# Design review: a minibinder for an Opiinae TsetseEP domain protein

The binder covers a mostly helical surface on the TsetseEP domain-containing protein from Opiinae, where hydrophobic patches lie among charged side chains. The structures and binding effects described here are computed predictions, not measurements.

Target sequence: MKYSVGIIILAVFISQNEATPARDVRELYLKSRDIRSSLELYKVRMIPEENGKFAAVEQYQNEMAELYVDNTFASIETEDHEDCMSALKIELDSILMSYRNTTEDCIRKSTPHWGMIIAEMNDLITKGLKFEAKVDGIESTCADHNAGIFEQCLDKYVPELKDFVVYYQDREARLKTEVQVFTGLGFAEFGVCNKSSTEEFRKRLITADEDARECIKVE

Starting binder, 64 residues: MEALIKLLKRLRKAETEDEVEEAMEDFFEEAGEVVKEFIDAILKAYEKLKELAIKLLPYQKKYD

Modelled complex:
């Protein structure tokens, strides 16, 4: 009795630690399911997160433009010459508003359209669901046998299940990389669009500064 | 963005490593001026996309 209990416990422990076809199939199922679950979460979160990066860039550009306008006004501001100061403020407000409108347009043009990525996510989610159903079907088919034949039945499917999981892992990685490329290219396109509007902004600030100083001189 | 959509479609149809390389090279050439202004930020993702496109070649006919 005492030796039998110790032997039984050790045998059960050894059996649970063996690599078996049933354990391999379960592991492959869980890996695929975890990827599919991750894709479903990513589908909900990706657009707000990526579009939020573009909103943050817009906010930064507008904050910098406001700083340059405020510094220009401060460098000229005087208690005398109220008409010149009022004209300067009106012109600076116009310059800032024009820059903000152009920056908004550049962001809108440069923010990716995510339709192709969403379609790819949906395709991968469908493939994952089909794989999960395939594994369920294989386990049911093989369960009509005794335990020795059950494992032998599962073993013949393990290579093709492994093959899909490798593919599926790589497709998830490719999808996430594609999102990075879309966002990166969007930033590059924004940089090109924003360059000309930034140069115009700079030139208008210089002209506004010169006009205000001339206004003060003749008043 | 049009260049990237074209690239992704070509990568889905590619059957050889040479076809992947050609598609990636054509993308870089077509997007060139834009890429040059943000080179470091894009190059890491571009190289990773190329690596994954090559890794997926054995699976294209079977799953895609």
């Amino acid at each position: 009795m005492k030796y039998s209990v110790g032997i039984i416990i050790l045998a059960v422990f050894i059996s649970q630690n063996e690599a078996t076809p049933a354990r391999d199939v379960r592991e492959l199922y869980l890996k695929s399911r975890d990827i599919r679950s991750s894709l479903e979460l990513y589908k909900v979160r990706m657009i707000p997160e990526e579009n939020g990066k573009f909103a943050a860039v817009e906010q930064y550009q507008n904050e910098m433009a406001e700083l340059y306008v405020d510094n220009t006004f401060a460098s000229i501001e005087t208690e005398d010459h109220e008409d010149c100061m009022s004209a300067l403020k009106i012109e600076l407000d116009s310059i800032l508003m024009s820059y903000r409108n152009t920056t908004e347009d550049c962001i809108r043009k440069s923010t990716p359209h995510w339709g192709m990525i969403i379609a790819e996510m949906n395709d991968l989610i469908t493939k994952g669901l089909k794989f999960e159903a395939k594994v369920d079907g294989i386990e049911s088919t093989c369960a009509d046998h005794n335990a020795g034949i059950f494992e032998q039945c599962l073993d013949k499917y393990v290579p093709e299940l492994k093959d899909f999981v490798v593919y599926y892992q790589d497709r998830e990685a490719r999808l996430k990389t594609e999102v990075q490329v879309f966002t990166g290219l969007g930033f590059a396109e924004f940089g090109v669009c924003n360059k000309s509007s930034t140069e115009e902004f700079r030139k208008r600030l210089i002209t506004a500064d010169e006009d205000a100083r001339e206004c003060i001189k003749v008043e | 963005m049009e260049a990237l959509i074209k690239l992704l479609k070509r990568l889905r149809k590619a059957e050889t490593e040479d076809e992947v390389e050609e598609a990636m090279e054509d993308f870089f050439e077509e997007a060139g001026e834009v890429v040059k202004e943000f080179i470091d930020a894009i190059l890491k993702a571009y190289e990773k996309l190329k690596e994954l496109a090559i890794k997926l070649l054995p699976y294209q006919k079977k799953y895609d």

At the start, binder helix 1 rests against the target's Met116, Phe182 and Leu185, while helix 4 runs along the target from Gly184 to Asp163. Each variant carries one substitution in the binder and is compared with the baseline, the best design so far.

## 1. Y63N

The predicted effect of Y63N, at the end of helix 4, is negative. Binder Tyr63 lies against target Phe164 and Tyr167 and hydrogen-bonds to Asp163 and the Phe164 backbone. With asparagine, the binder cannot be placed reliably, perhaps because a small amide cannot replace the ring's packing. The starting design remains the baseline.

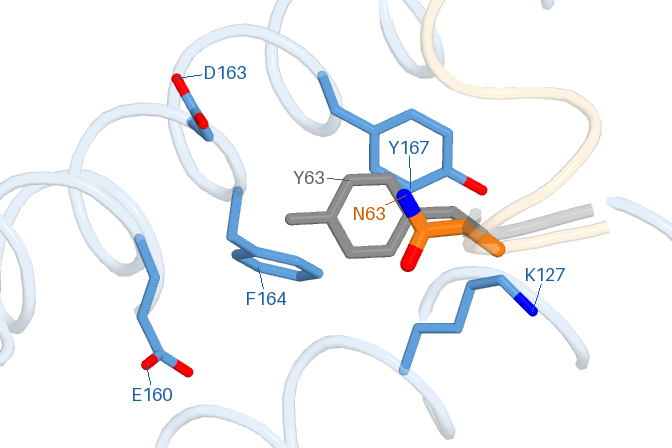
Y63N, with the old side chain in gray, the new one in orange, and target Lys127, Glu160, Asp163, Phe164 and Tyr167 in blue. Dashes in these pictures mark polar contacts in a single prediction; the text goes by what most predictions agree on, which may be fewer bonds.

## 2. Y63F

The Y63F variant is predicted to bind more tightly and becomes the baseline. Removing the hydroxyl costs the hydrogen bonds to target Asp163 and Phe164, but the ring packs against both residues and Tyr167, and the backbone still bonds to Lys127. This suggests that the site values the ring more than its polar tip.

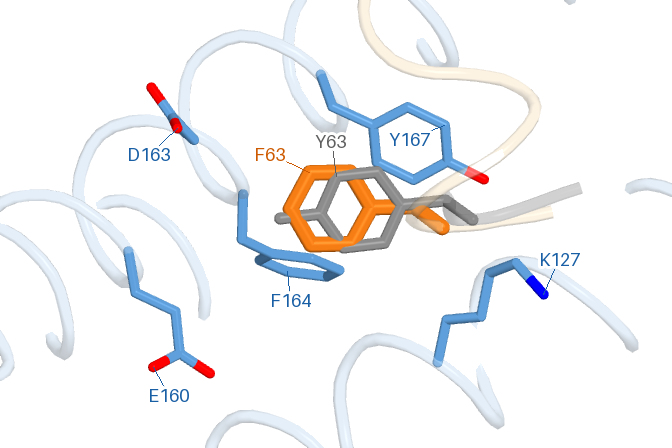
Y63F beside target Lys127, Glu160, Asp163, Phe164 and Tyr167.

## 3. I42V

I42V, in helix 4, has a strongly positive predicted effect and is carried forward. Isoleucine touches target Gly184 and Leu185, whereas the smaller valine touches only Gly184. Nearby, binder Phe38 trades target Phe187 and Gly191 for Leu185, and binder Glu37 reaches Ala188. Less bulk may let this region settle better, although binder Lys55 loses its salt bridge to target Asp170.

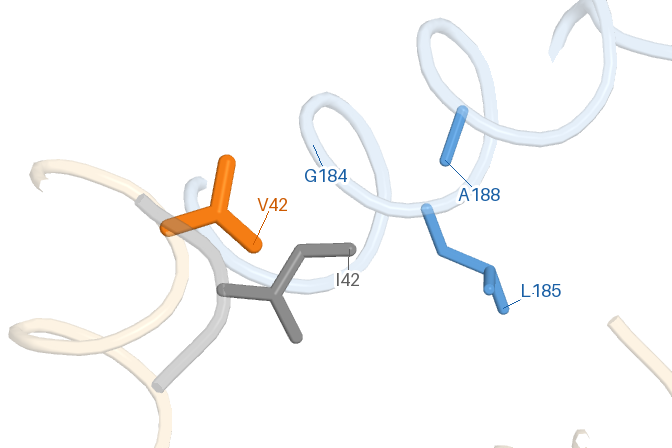
I42V with target Gly184, Leu185 and Ala188.

## 4. R12K

With R12K in helix 1, the binder is predicted to bind much more weakly. In the baseline, Arg12 forms salt bridges with target Glu120 and Glu178, despite the like charge of target Arg174 nearby. Lysine keeps the charge but yields no dependable binding arrangement, so arginine's reach and broad guanidinium group may matter. Arg12 stays.

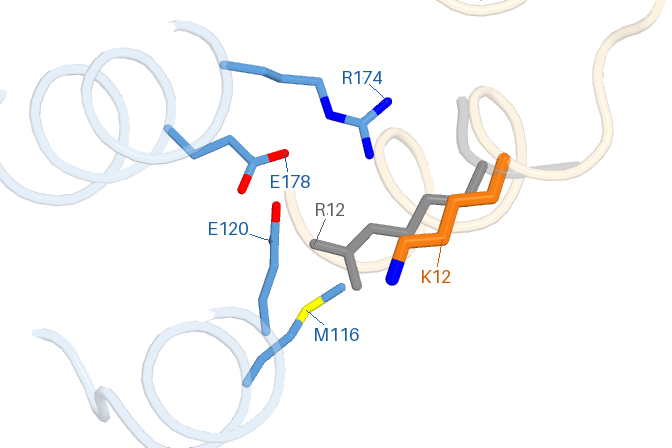
R12K among target Met116, Glu120, Arg174 and Glu178.

## 5. L52M

For L52M, in helix 4, the predicted effect is strongly negative. Binder Leu52 sits against target Ala173 and Arg174, while the variant's position on the target is uncertain. Branched leucine may fit here better than the longer, more flexible methionine, and it is retained.

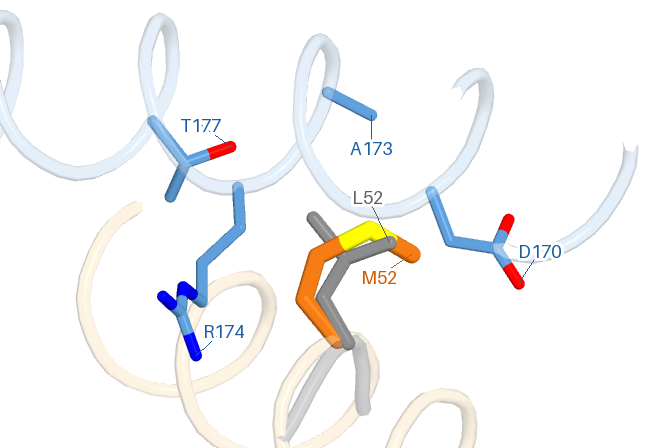
L52M near target Asp170, Ala173, Arg174 and Thr177.

## 6. L56F

One helical turn along, L56F is predicted to bind far more weakly and is dropped. Binder Leu56 nestles among target Tyr167, Asp170, Arg171 and Arg174, where even charged side chains offer nonpolar stems. A rigid ring may be too bulky for that space, though there is no trustworthy model of the variant complex to show a clash.

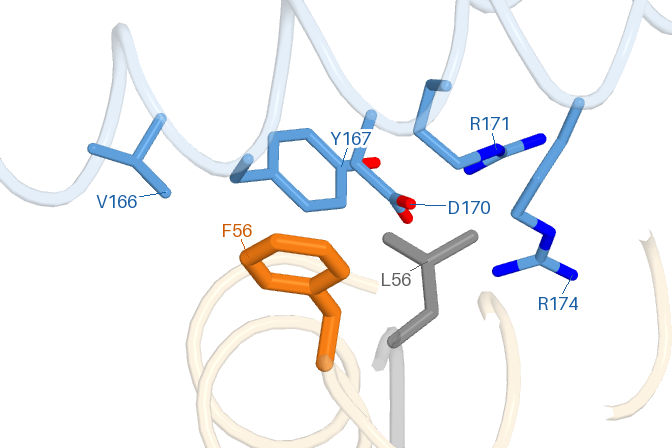
L56F with target Val166, Tyr167, Asp170, Arg171 and Arg174.

## 7. R12S

R12S has a large negative predicted effect, leaving the baseline unchanged. Serine makes no lasting contact with the target, and the salt bridges to Glu120 and Glu178 disappear. Together with the lysine result, this suggests that binder position 12 needs arginine's shape as well as its charge.

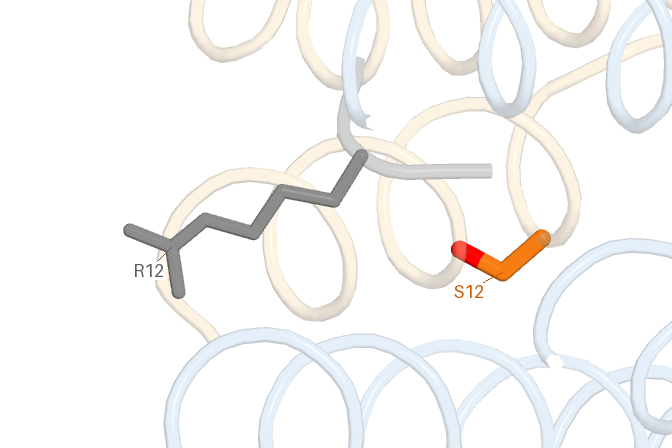
R12S, with the old binder laid onto the new pose and no target residue near enough to draw.

## 8. F63M

The F63M variant is predicted to bind much more weakly, so Phe63 stays. The binder's ring lies against target Asp163, Phe164 and Tyr167, and methionine leaves the binding mode unresolved. Since asparagine also fares poorly, the likely preference is for a flat aromatic group, which hydrophobicity alone does not replace.

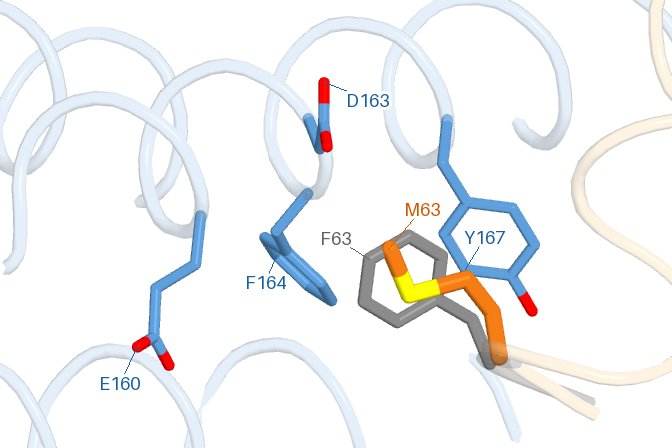
F63M beside target Glu160, Asp163, Phe164 and Tyr167.

## 9. I5L

The predicted effect of I5L, in helix 1, is strongly negative on this baseline, and it is not adopted. Binder Ile5 contacts target Met116 and Phe182; with leucine, no reliable placement emerges. The two side chains share their size and nonpolar character, and the contacts do not explain the loss.

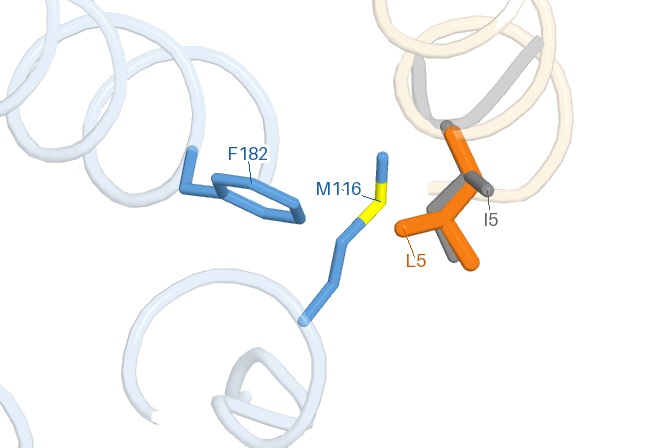
I5L with target Met116 and Phe182.

## 10. V34R

V34R, in helix 3, gives a variant predicted to bind far more weakly. Binder Val34 rests on target Ala188 and Glu189. Arginine could in principle pair with that glutamate, but the prediction settles on no clear complex. A long, charged side chain may be hard to accommodate here, and valine is kept.

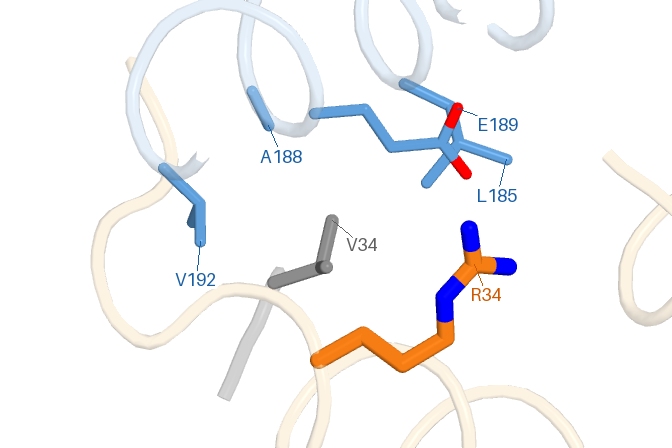
The V34R variant laid onto the earlier design's pose, with target Leu185, Ala188, Glu189 and Val192.

## 11. Y46F

With Y46F in helix 4, the binder is predicted to bind much more tightly, and this becomes the baseline. Tyrosine only grazes target Val181, whereas phenylalanine packs against it, plausibly because a ring without a hydroxyl better suits a nonpolar neighbor. Elsewhere, binder Lys55 regains its salt bridge to target Asp170, while binder Leu49 loses its packing with Arg174 and Phe63 its backbone bond to Lys127.

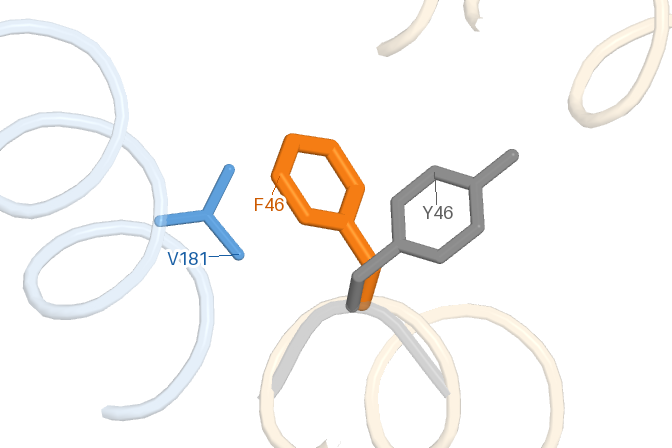
Y46F next to target Val181.

## 12. L4N

L4N, in helix 1, has a strongly negative predicted effect and is discarded. Binder Leu4 covers target Val181, Phe182 and Leu185. Asparagine still touches the latter two and hydrogen-bonds to the Val181 backbone, but that bond probably cannot repay the cost of burying an amide in a hydrophobic patch. Binder Ile5 also loses contact with target Phe182.

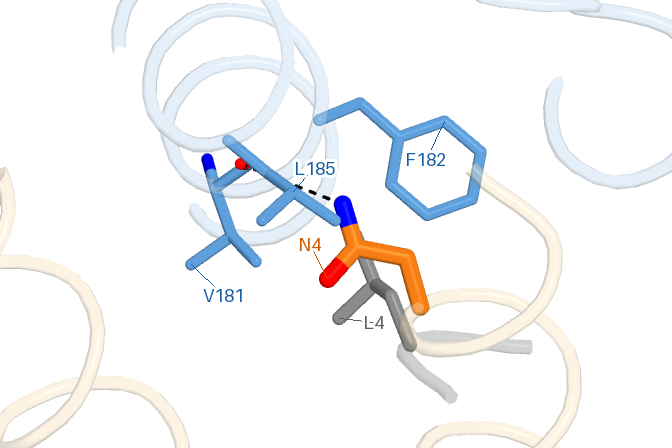
L4N with target Val181, Phe182 and Leu185.

## 13. I5L

On the baseline that now includes Phe46, I5L has an essentially neutral predicted effect. Leucine meets target Met116 and Phe182 just as isoleucine does, and Ile5 is retained. The contrast with variant 9 may reflect the changed background or variability in the prediction, so isoleucine cannot be called essential.

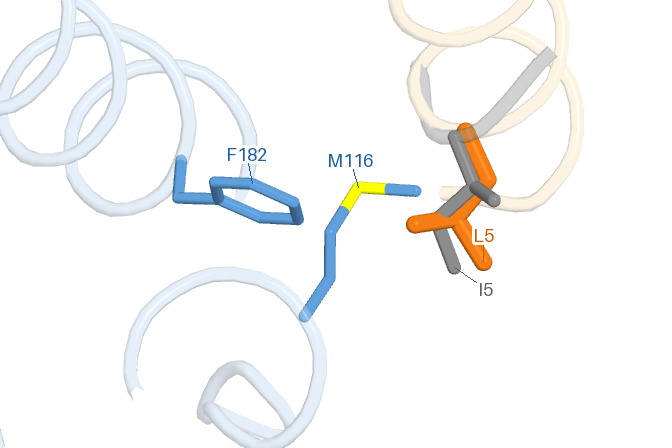
I5L beside target Met116 and Phe182.

## 14. L49T

The helix 4 variant L49T is predicted to bind far more weakly and is set aside. Binder Leu49 only brushes target Arg174, Thr177, Glu178 and Val181, yet with threonine the binder shifts and position 49 meets target Tyr68. Binder Ile5, Glu37 and Phe38 also lose contacts. Leucine may support the binder's own structure, as threonine is more polar and less favorable in helices.

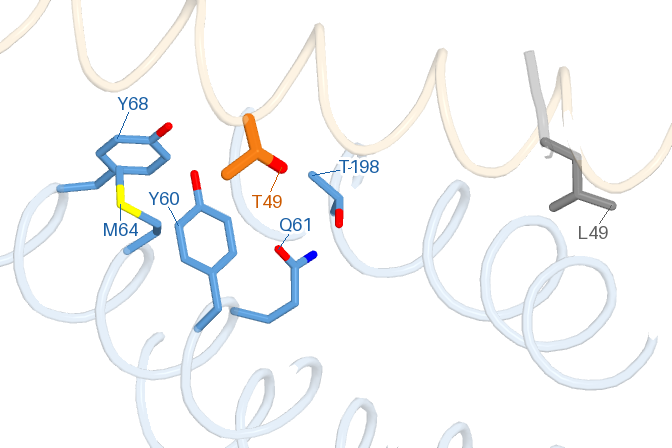
L49T, with the old binder laid onto the new pose, near target Tyr60, Gln61, Met64, Tyr68 and Thr198.

## 15. D64Q

At the binder's C-terminus, D64Q leaves predicted binding about the same, and the baseline stands. Asp64 hydrogen-bonds to target Tyr167 and forms a salt bridge with Arg171, while glutamine merely skims target Lys127. Those polar contacts apparently add little, as is common at a mobile chain end.

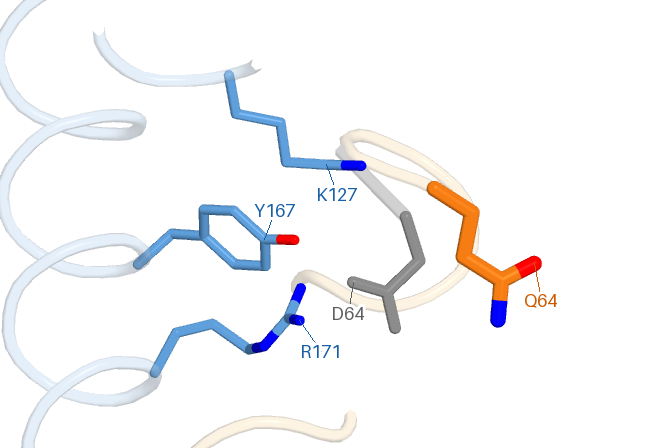
D64Q with target Lys127, Tyr167 and Arg171.

## The resulting design

The best design is variant 11, which combines I42V, Y46F and Y63F. It is predicted to bind much more tightly than the start, and its interface is modelled with confidence.

Final sequence: MEALIKLLKRLRKAETEDEVEEAMEDFFEEAGEVVKEFIDAVLKAFEKLKELAIKLLPYQKKFD

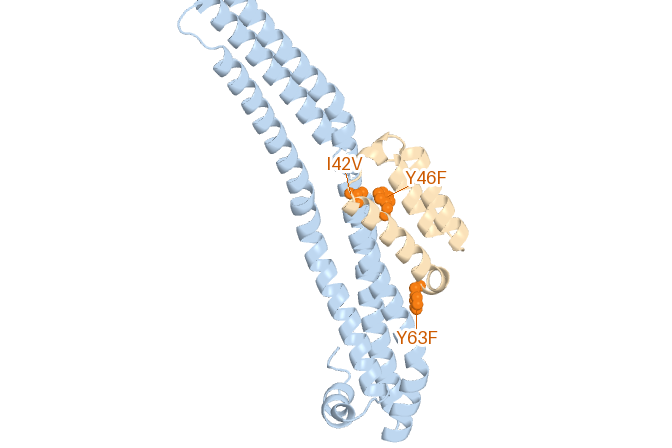
The final complex, with the target in pale blue, the binder in pale orange, and the side chains changed by I42V, Y46F and Y63F as orange spheres.

## What this target wants from a binder

The predictions favor nonpolar side chains over the target's Met116, Val181, Phe182, Gly184 and Leu185. On the binder, that means leucine at position 4, a compact valine at 42 and phenylalanine at 46. Isoleucine is the safer choice at 5, although leucine is tolerated in the final background. At the other end of the site, target Phe164 and Tyr167 favor an aromatic ring at binder position 63, with phenylalanine ahead of tyrosine.

Between these patches, the predictions favor binder Leu52 and Leu56 against the target helix around Arg174, and binder Arg12 within reach of target Glu120. Binder Lys55 and Lys62 pair with target Asp170 and Asp163, but their value is untested, and the salt bridge from binder Asp64 appears dispensable.

The binder substitutions to avoid are small polar residues at 4, 12, 49 and 63, arginine at 34 and phenylalanine at 56. Even mild-looking changes, such as lysine at 12 or methionine at 52 or 63, are predicted to weaken binding sharply.